Substitutions in a nanobody against a Lachnospiraceae HPr protein

The starting design is a 125-residue nanobody for which modelling finds no reliable position on its target, a phosphotransferase system HPr family protein from Lachnospiraceae.

Target sequence: MEKQVVVGSSSGTYPKPISLLVQTASRFDSSIYLQKGSQTINVKSIVGVLGICLKSGDEITLYTSGRDEENALNRIEGFLSKM

Starting design: QVQLVESGGGLVQTGGSLRLSCAASGRTFSLYIMGWFRQAPGKEREFVSSILLEEGIRFYANSVKGRFTISRDNAKNTVYLQMNSLKAEDTAVYYCAASPEENLNTDDEDEYDYWGQGTQVTVSS

Predicted starting complex, target first:
Amino acid sequence: MEKQVVVGSSSGTYPKPISLLVQTASRFDSSIYLQKGSQTINVKSIVGVLGICLKSGDEITLYTSGRDEENALNRIEGFLSKM
Amino acid sequence: QVQLVESGGGLVQTGGSLRLSCAASGRTFSLYIMGWFRQAPGKEREFVSSILLEEGIRFYANSVKGRFTISRDNAKNTVYLQMNSLKAEDTAVYYCAASPEENLNTDDEDEYDYWGQGTQVTVSS
């Protein structure tokens, strides 16, 4: 599955930790990839997610593939919408 | 070490189709991504398409979306580029490229470790 997402911000005073995104993604069986511009990373990789430097307002594409791909897409989109 | 060999290039009329193949050999188990770049005469080499070998997730340059399709064989050491609705601007040398890294800038040629020799595609109008 593939979906364009705009990275958002949480209502809190600081953004959610990147480690929490990776932990959340890792609970899914499906592969989860994110592309910002031409830069592509595995969302289950802390090194990858740190390297892409997600910020509020970024336009990205989520890719999921596997048996729980729809649930994974929805959950990660929800996370990214309120970073 | 990995070797890449392209095939399937040739001369075709506008609106026609070609299928390119790239066979990888050597330490292919370490590869995460394979793809295609092209270089037209007098131009910089540009990204065309790539595929994550295990996951099957595909990436395309905007200029080829809807016309080109990348795929891989069951062994995941050969990739194909099906090129349909070919235009004169598709005339180029097409290069196969591969990387052992999945976290990369897919259209940055410097991120790809292995390259084929290229195959010529000529689209006559």
């Amino acid at each position: 599955m593939e979906k364009q997402v705009v990275v958002g911000s949480s209502s809190g005073t600081y953004p959610k930790p990147i480690s929490l995104l990776v932990q959340t993604a890792s609970r899914f069986d499906s592969s989860i990839y994110l592309q910002k511009g031409s830069q592509t990373i595995n969302v289950k990789s802390i090194v990858g997610v740190l390297g892409i430097c997600l910020k509020s307002g970024d336009e990205i594409t989520l890719y999921t593939s596997g048996r729980d791909e729809e649930n994974a897409l929805n959950r990660i989109e929800g996370f990214l919408s309120k970073m | 070490q990995v070797q890449l060999v392209e095939s399937g290039g040739g001369l075709v009329q506008t609106g026609g189709s070609l299928r390119l193949s790239c066979a990888a050999s050597g330490r292919t188990f370490s590869l995460y991504i394979m793809g295609w770049f092209r270089q037209a005469p007098g131009k910089e080499r540009e990204f065309v398409s790539s595929i994550l070998l295990e996951e099957g997730i595909r990436f395309y340059a905007n200029s080829v979306k809807g016309r080109f399709t990348i795929s891989r064989d069951n062994a995941k050491n050969t990739v194909y580029l099906q090129m349909n609705s070919l235009k004169a601007e598709d005339t180029a040398v097409y290069y196969c490229a591969a990387s052992p890294e999945e976290n990369l800038n897919t259209d940055d040629e410097d991120e790809y470790d292995y390259w084929g020799q290229g195959t010529q595609v000529t689209v006559s109008s």

All structures and binding changes here are computed predictions, not observations. Residues are numbered sequentially along each chain, not by an antibody scheme. Each variant is made from and compared with the parent, the best design so far.

Would the I33R, E101R variant be predicted to bind less well than the starting design?

Result: No, far better, and it becomes the parent. The nanobody now has a defined pose, with Arg33 in CDR1 hydrogen bonding to Thr40 on a target strand, something an isoleucine side chain cannot do. Arg101 in CDR3 makes no lasting contact, but either substitution could contribute.

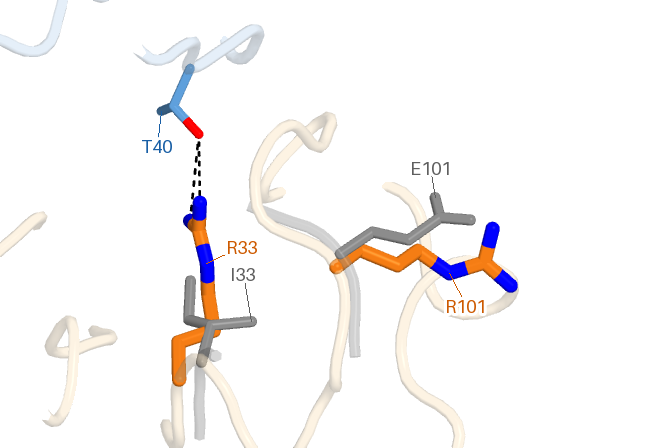
I33R and E101R with target Thr40, showing old side chains in gray, new ones in orange and target residues in blue. In every panel, a dashed line is a polar contact in that particular model; the text follows the consensus of the predictions, so the two can differ.

Does the F59W variant retain, exceed or fall short of the parent's predicted binding?

Result: It falls short. Phe59 in CDR2 rests against target Thr40 and Tyr63. Tryptophan keeps both, reaches target Tyr33 and hydrogen bonds to target Gln35, but binder Tyr32 and Glu55 lose contacts with that Tyr33. The larger ring may disturb its neighbours in this parent.

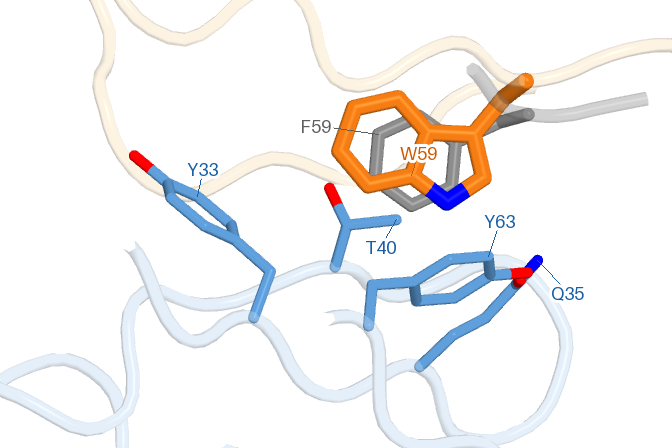
F59W with target Tyr33, Gln35, Thr40 and Tyr63.

Is the effect of T106F with D110N on computed affinity positive, negative or null?

Result: Negative. In CDR3, Phe106 keeps the main-chain hydrogen bond to target Ser38 and lies against Gln35, Ser38 and Thr40, but lacks threonine's hydroxyl bond to the Ser38 backbone. Binder Tyr32, Ile57 and Asn105 also lose contacts. Binder position 110 has no stable contact in either form.

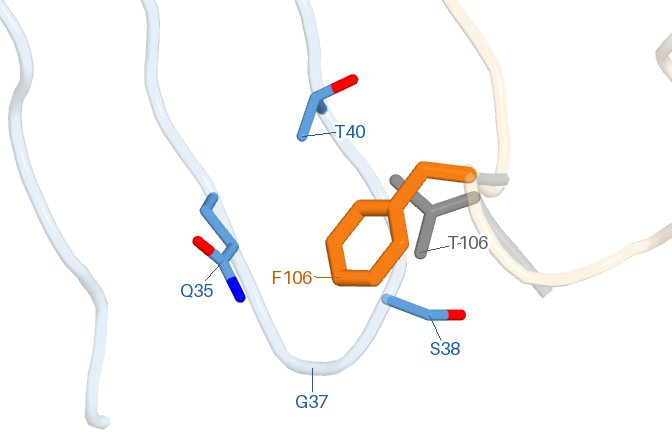
T106F with target Gln35, Gly37, Ser38 and Thr40.

Which word fits the predicted binding of the R33V, T106K variant: stronger or weaker?

Result: Weaker, by a wide margin, with no reliable pose. Valine cannot replace the hydrogen bond from binder Arg33 to target Thr40, and lysine removes the hydroxyl that bonds to target Ser38. Either loss could be responsible.

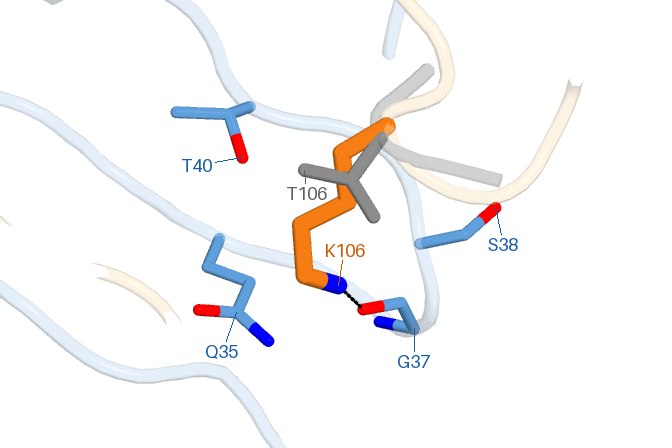
T106K with target Gln35, Gly37, Ser38 and Thr40.

With I57L and E102R, is modelled binding increased, decreased or unchanged?

Result: Greatly decreased, and the nanobody cannot be placed with confidence. In the parent, Ile57 in CDR2 touches target Tyr33, Tyr63 and Ser65, while Glu102 in CDR3 hydrogen bonds to target Asn42. Leucine branches differently, and arginine replaces an acceptor with a longer, positive donor; their effects cannot be separated.

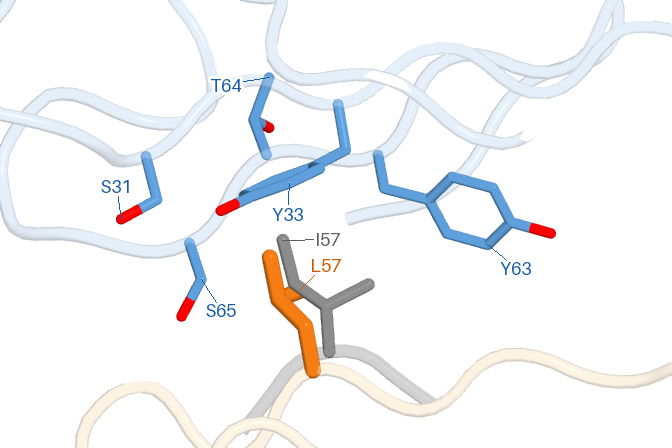
I57L with target Ser31, Tyr33, Tyr63, Thr64 and Ser65.

Do R58H and N105S reduce the binder's predicted affinity?

Result: Yes, it seems to fall sharply, and the pose becomes uncertain. Arg58 in CDR2 only grazes target Tyr63, whereas Asn105 in CDR3 sits against target Ser38 and hydrogen bonds to it. Serine may be too short for that role, though R58H could also matter.

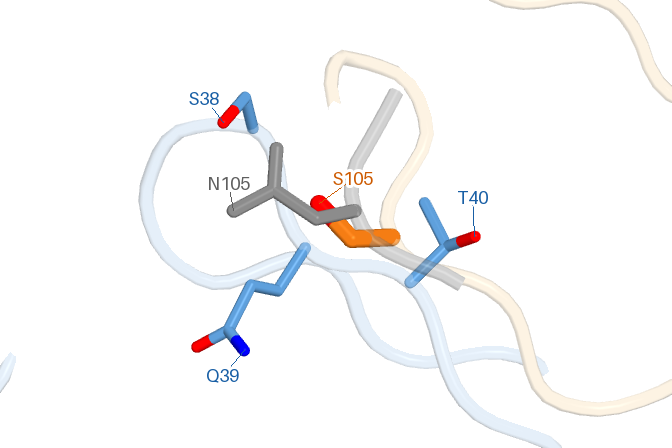
N105S with target Ser38, Gln39 and Thr40.

Would the variant carrying T106F alone be expected to bind less well than the parent?

Result: Yes, less well. The ring again trades a hydroxyl bond for packing against target Gln35, Ser38 and Thr40. Binder Tyr32 loses its bond to target Tyr33, and binder Ile57 and Asn105 stop packing against target Ser65 and Ser38, respectively. In this parent the exchange appears unfavorable even without D110N.

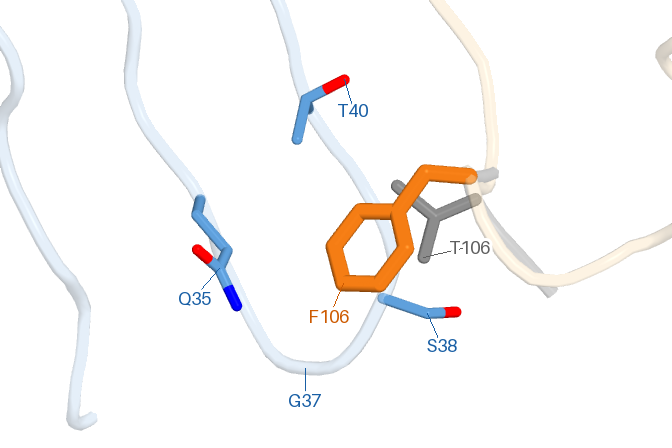
T106F with target Gln35, Gly37, Ser38 and Thr40.

Does the D107T variant retain, exceed or fall short of the parent's computed binding?

Result: It falls far short. Aspartate and threonine at this CDR3 position both lean on target Ser38, and binder Thr106 gains contact with target Thr40. A negative charge is removed, but the contacts do not explain the drop.

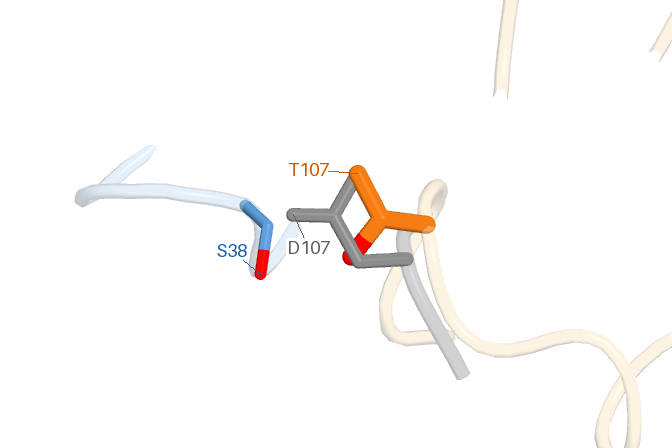
D107T with target Ser38.

Is the effect of R33M with E55H on predicted affinity positive, negative or null?

Result: Strongly negative. His55 in CDR2 keeps glutamate's contacts with target Ser31, Tyr33 and Ser65 and adds a hydrogen bond to Ser31. Binder Met33, however, lets go of target Thr40, and binder Tyr32, Leu104 and Asn105 lose hydrogen bonds. Removing the arginine donor is a plausible cause, though it is not tested alone.

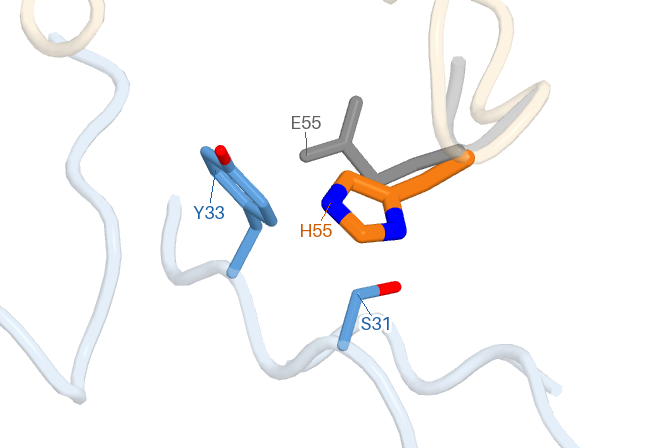
E55H with target Ser31 and Tyr33.

Is the modelled binding of the L52I, L104Y variant stronger or weaker?

Result: Much weaker, without a dependable pose. In the parent, Leu52 in CDR2 lies against target Tyr33, and Leu104 in CDR3 pairs its backbone with that of target Thr40. Altered branching at the first or a bulky ring at the second might spoil the fit.

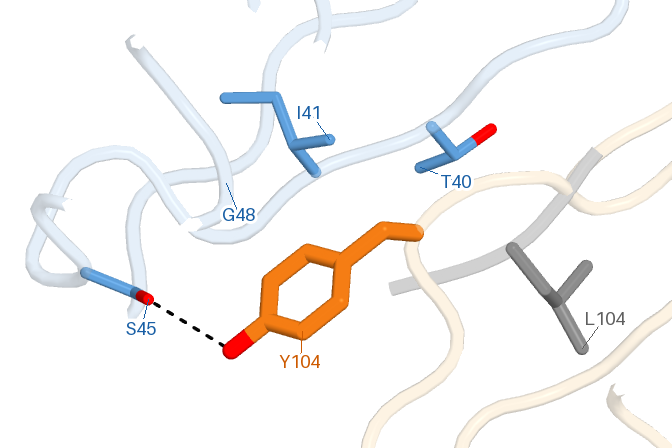
L104Y with target Thr40, Ile41, Ser45 and Gly48.

With L104S and T106F, is predicted binding increased, decreased or unchanged?

Result: Decreased. Binder Ser104 preserves the bonds to target Thr40, which use the binder's main chain, and Phe106 makes the same trade as before. Binder Phe59, Asn103 and Asn105 gain contacts while Tyr32, Glu55 and Ile57 lose some. The outcome resembles T106F alone, leaving serine's share unclear.

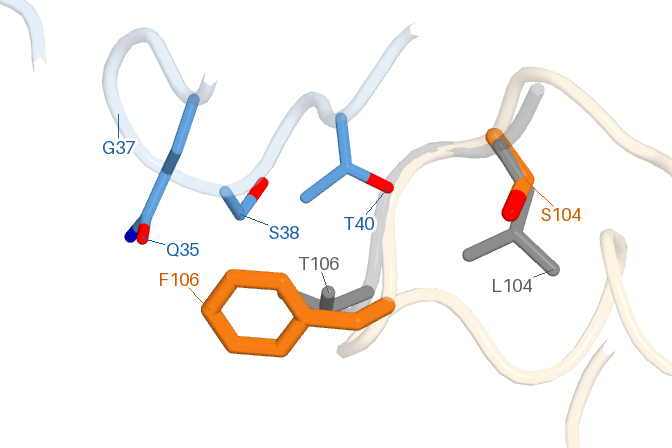
L104S and T106F with target Gln35, Gly37, Ser38 and Thr40.

Does L104I reduce the binder's computed affinity?

Result: Yes, affinity seems to decrease. The backbone bonds to target Thr40 persist, and binder Glu102 and Thr106 gain packing, so the contacts offer no clear cause. Branching close to the main chain may suit this stretch of CDR3 less well.

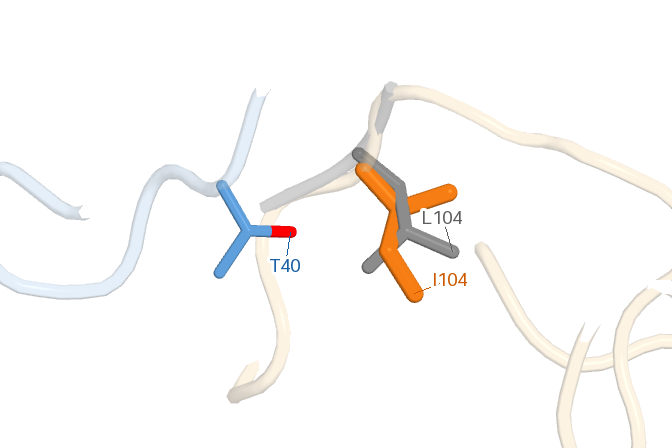
L104I with target Thr40.

Would the R33Q, N103L variant be predicted to bind less well than the parent?

Result: Yes, far less well, and no convincing pose emerges. In the parent, Asn103 in CDR3 touches target Ile41 and hydrogen bonds to the backbone of target Asn42, a bond leucine's side chain cannot make. Glutamine, shorter than arginine and uncharged, may also serve target Thr40 poorly.

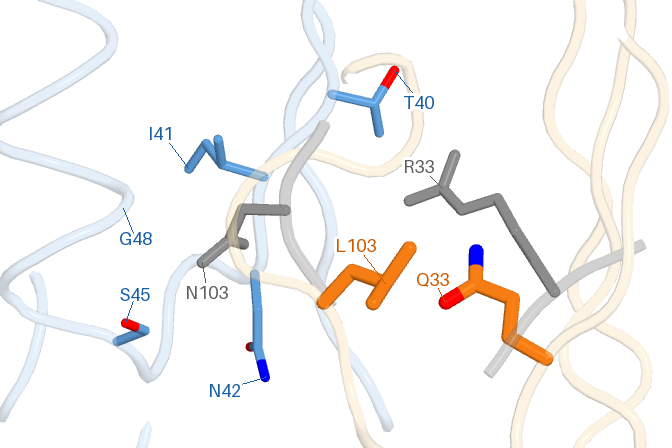
R33Q and N103L with target Thr40, Ile41, Asn42, Ser45 and Gly48.

Does the Y32N variant retain, exceed or fall short of the parent's predicted binding?

Result: It exceeds it and becomes the parent. Tyr32 in CDR1 hydrogen bonds to target Tyr33, which asparagine merely brushes. Elsewhere, binder Phe59 gains packing against target Gln35, and binder Asn103 gains a hydrogen bond to target Ser45. The smaller residue may let the other loops settle more favorably.

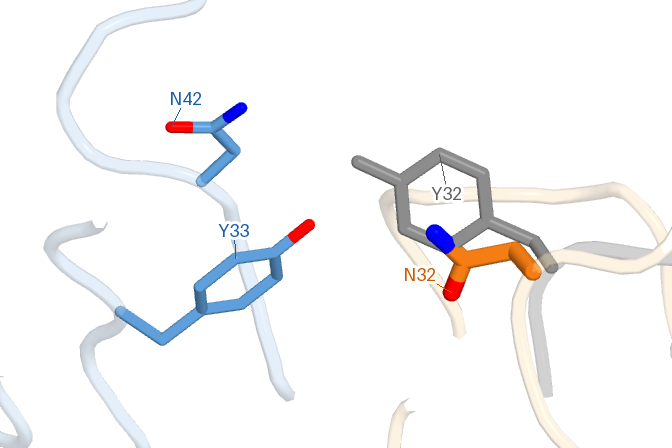
Y32N with target Tyr33 and Asn42.

Is the effect of E102K with L104I on modelled affinity positive, negative or null?

Result: Strongly negative. Binder Lys102 lies against target Tyr33 and gives up glutamate's hydrogen bond and packing with target Asn42. Binder Ile104 keeps its backbone bonds, but Asn103 loses its bond to target Ser45. Lysine's inability to accept a hydrogen bond probably matters, although L104I alone also hurts the earlier parent.

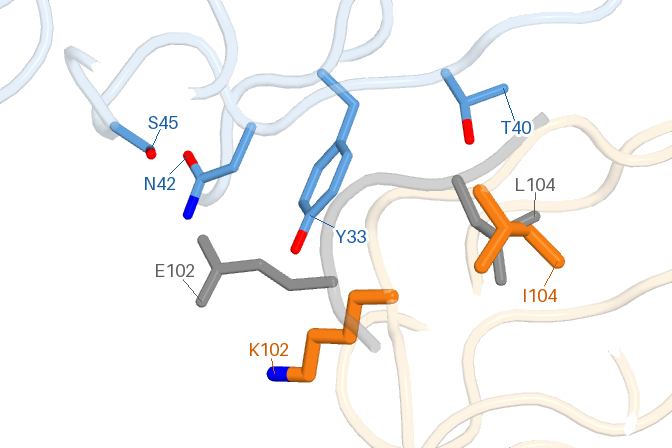
E102K and L104I with target Tyr33, Thr40, Asn42 and Ser45.

Is the expected binding of the E102H, N105Q variant stronger or weaker?

Result: Much weaker, with no trustworthy placement. Histidine removes the carboxylate that bonds to target Asn42, and glutamine lengthens the side chain that bonds to target Ser38. Both remain polar, which suggests that reach or charge matters at one or both sites.

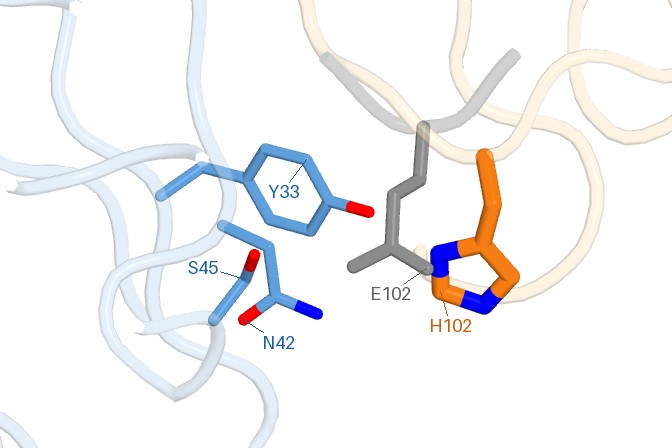
E102H, laid onto the parent's pose, with target Tyr33, Asn42 and Ser45.

With T106F and D107T together, is predicted binding increased, decreased or unchanged?

Result: Increased, and this variant becomes the parent. Binder Phe106 gives up the hydroxyl bond, keeps its main-chain bond and covers target Gln35, Ser38 and Thr40, while binder Thr107 stays against Ser38. Binder Asn32 now hydrogen bonds to target Tyr33, and binder Glu55 bonds to target Ser31 and packs against Ser65. Binder Ile57 and Leu104 lose some contacts.

Each substitution alone is unfavorable in the earlier parent. The reversal could come from their pairing, from the presence of binder Asn32, or from both.

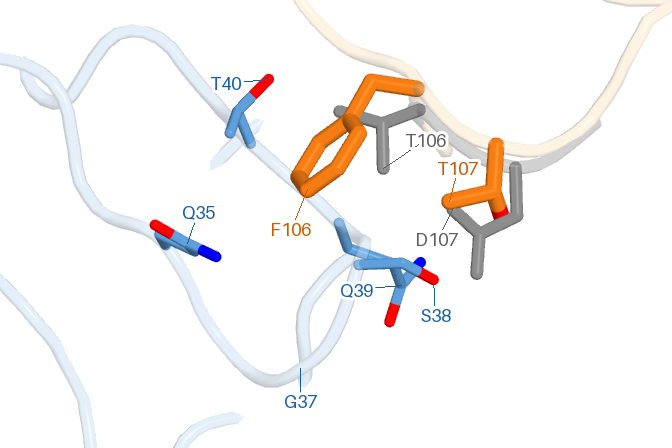
T106F and D107T with target Gln35, Gly37, Ser38, Gln39 and Thr40.

Does P100L reduce the binder's predicted affinity?

Result: No, affinity seems steady, and the parent is kept. Neither proline nor leucine at this CDR3 position engages the target consistently, which may explain the tolerance.

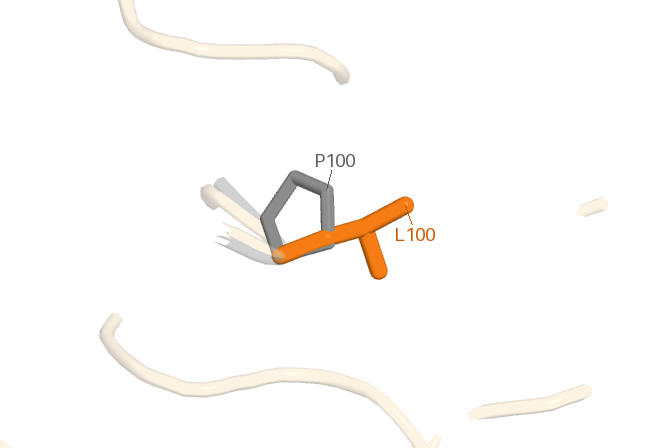
P100L, with no target residue near enough to draw.

Would the F59W, P100L variant be expected to bind less well than the parent?

Result: No, about as well, and the parent stays. Binder Trp59 keeps packing against target Thr40 and Tyr63, exchanges packing for a hydrogen bond at Gln35, and also bonds to Tyr63. Binder Ile57 regains target Tyr33, while Leu100 still makes no stable contact. Tryptophan's earlier penalty is not seen, perhaps because its surroundings have changed.

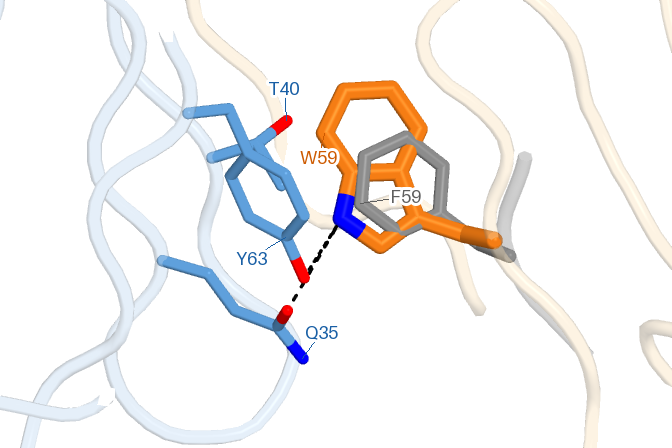
F59W with target Gln35, Thr40 and Tyr63.

The best design overall carries Y32N, I33R, E101R, T106F and D107T. It has a confidently modelled interface and is predicted to bind far better than the start.

Final design: QVQLVESGGGLVQTGGSLRLSCAASGRTFSLNRMGWFRQAPGKEREFVSSILLEEGIRFYANSVKGRFTISRDNAKNTVYLQMNSLKAEDTAVYYCAASPRENLNFTDEDEYDYWGQGTQVTVSS

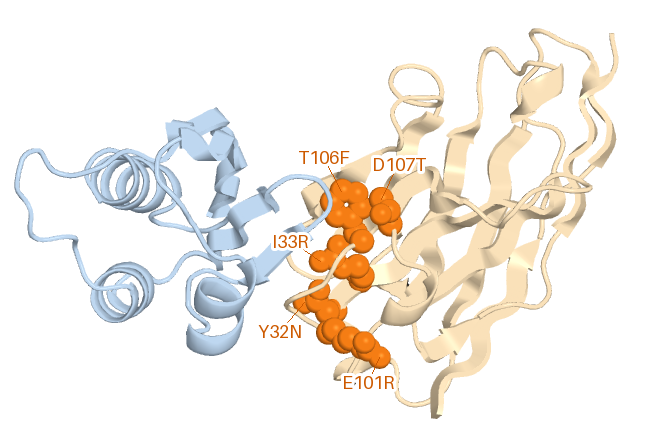
The final complex, with the target in pale blue, the binder in pale orange and side chains that differ from the start as orange spheres.

The predictions favor a binder whose CDR3 runs along target residues 38 to 42, with main-chain hydrogen bonds from binder Leu104 to Thr40 and from binder Phe106 to Ser38. Around these they favor particular polar side chains on the binder: Arg33 for target Thr40, Glu102 for target Asn42, Asn103 for target Ser45 and the Asn42 backbone, and Asn105 for target Ser38. Every variant replacing one of these fares far worse, though always alongside another substitution.

On the target's strands, the favored binder supplies hydrophobic CDR2 packing: Leu52 on target Tyr33, Ile57 on target Tyr63, and Phe59 across target Gln35, Thr40 and Tyr63. Binder Glu55 adds a bond to target Ser31, and the small amide of Asn32 is preferred to tyrosine.

The predictions discourage a positive residue at binder position 102 and replacement of Leu104, and show no gain from Trp59 or Leu100. They favor Phe106 and Thr107 as a pair in a binder carrying Asn32, and give no support for introducing either alone.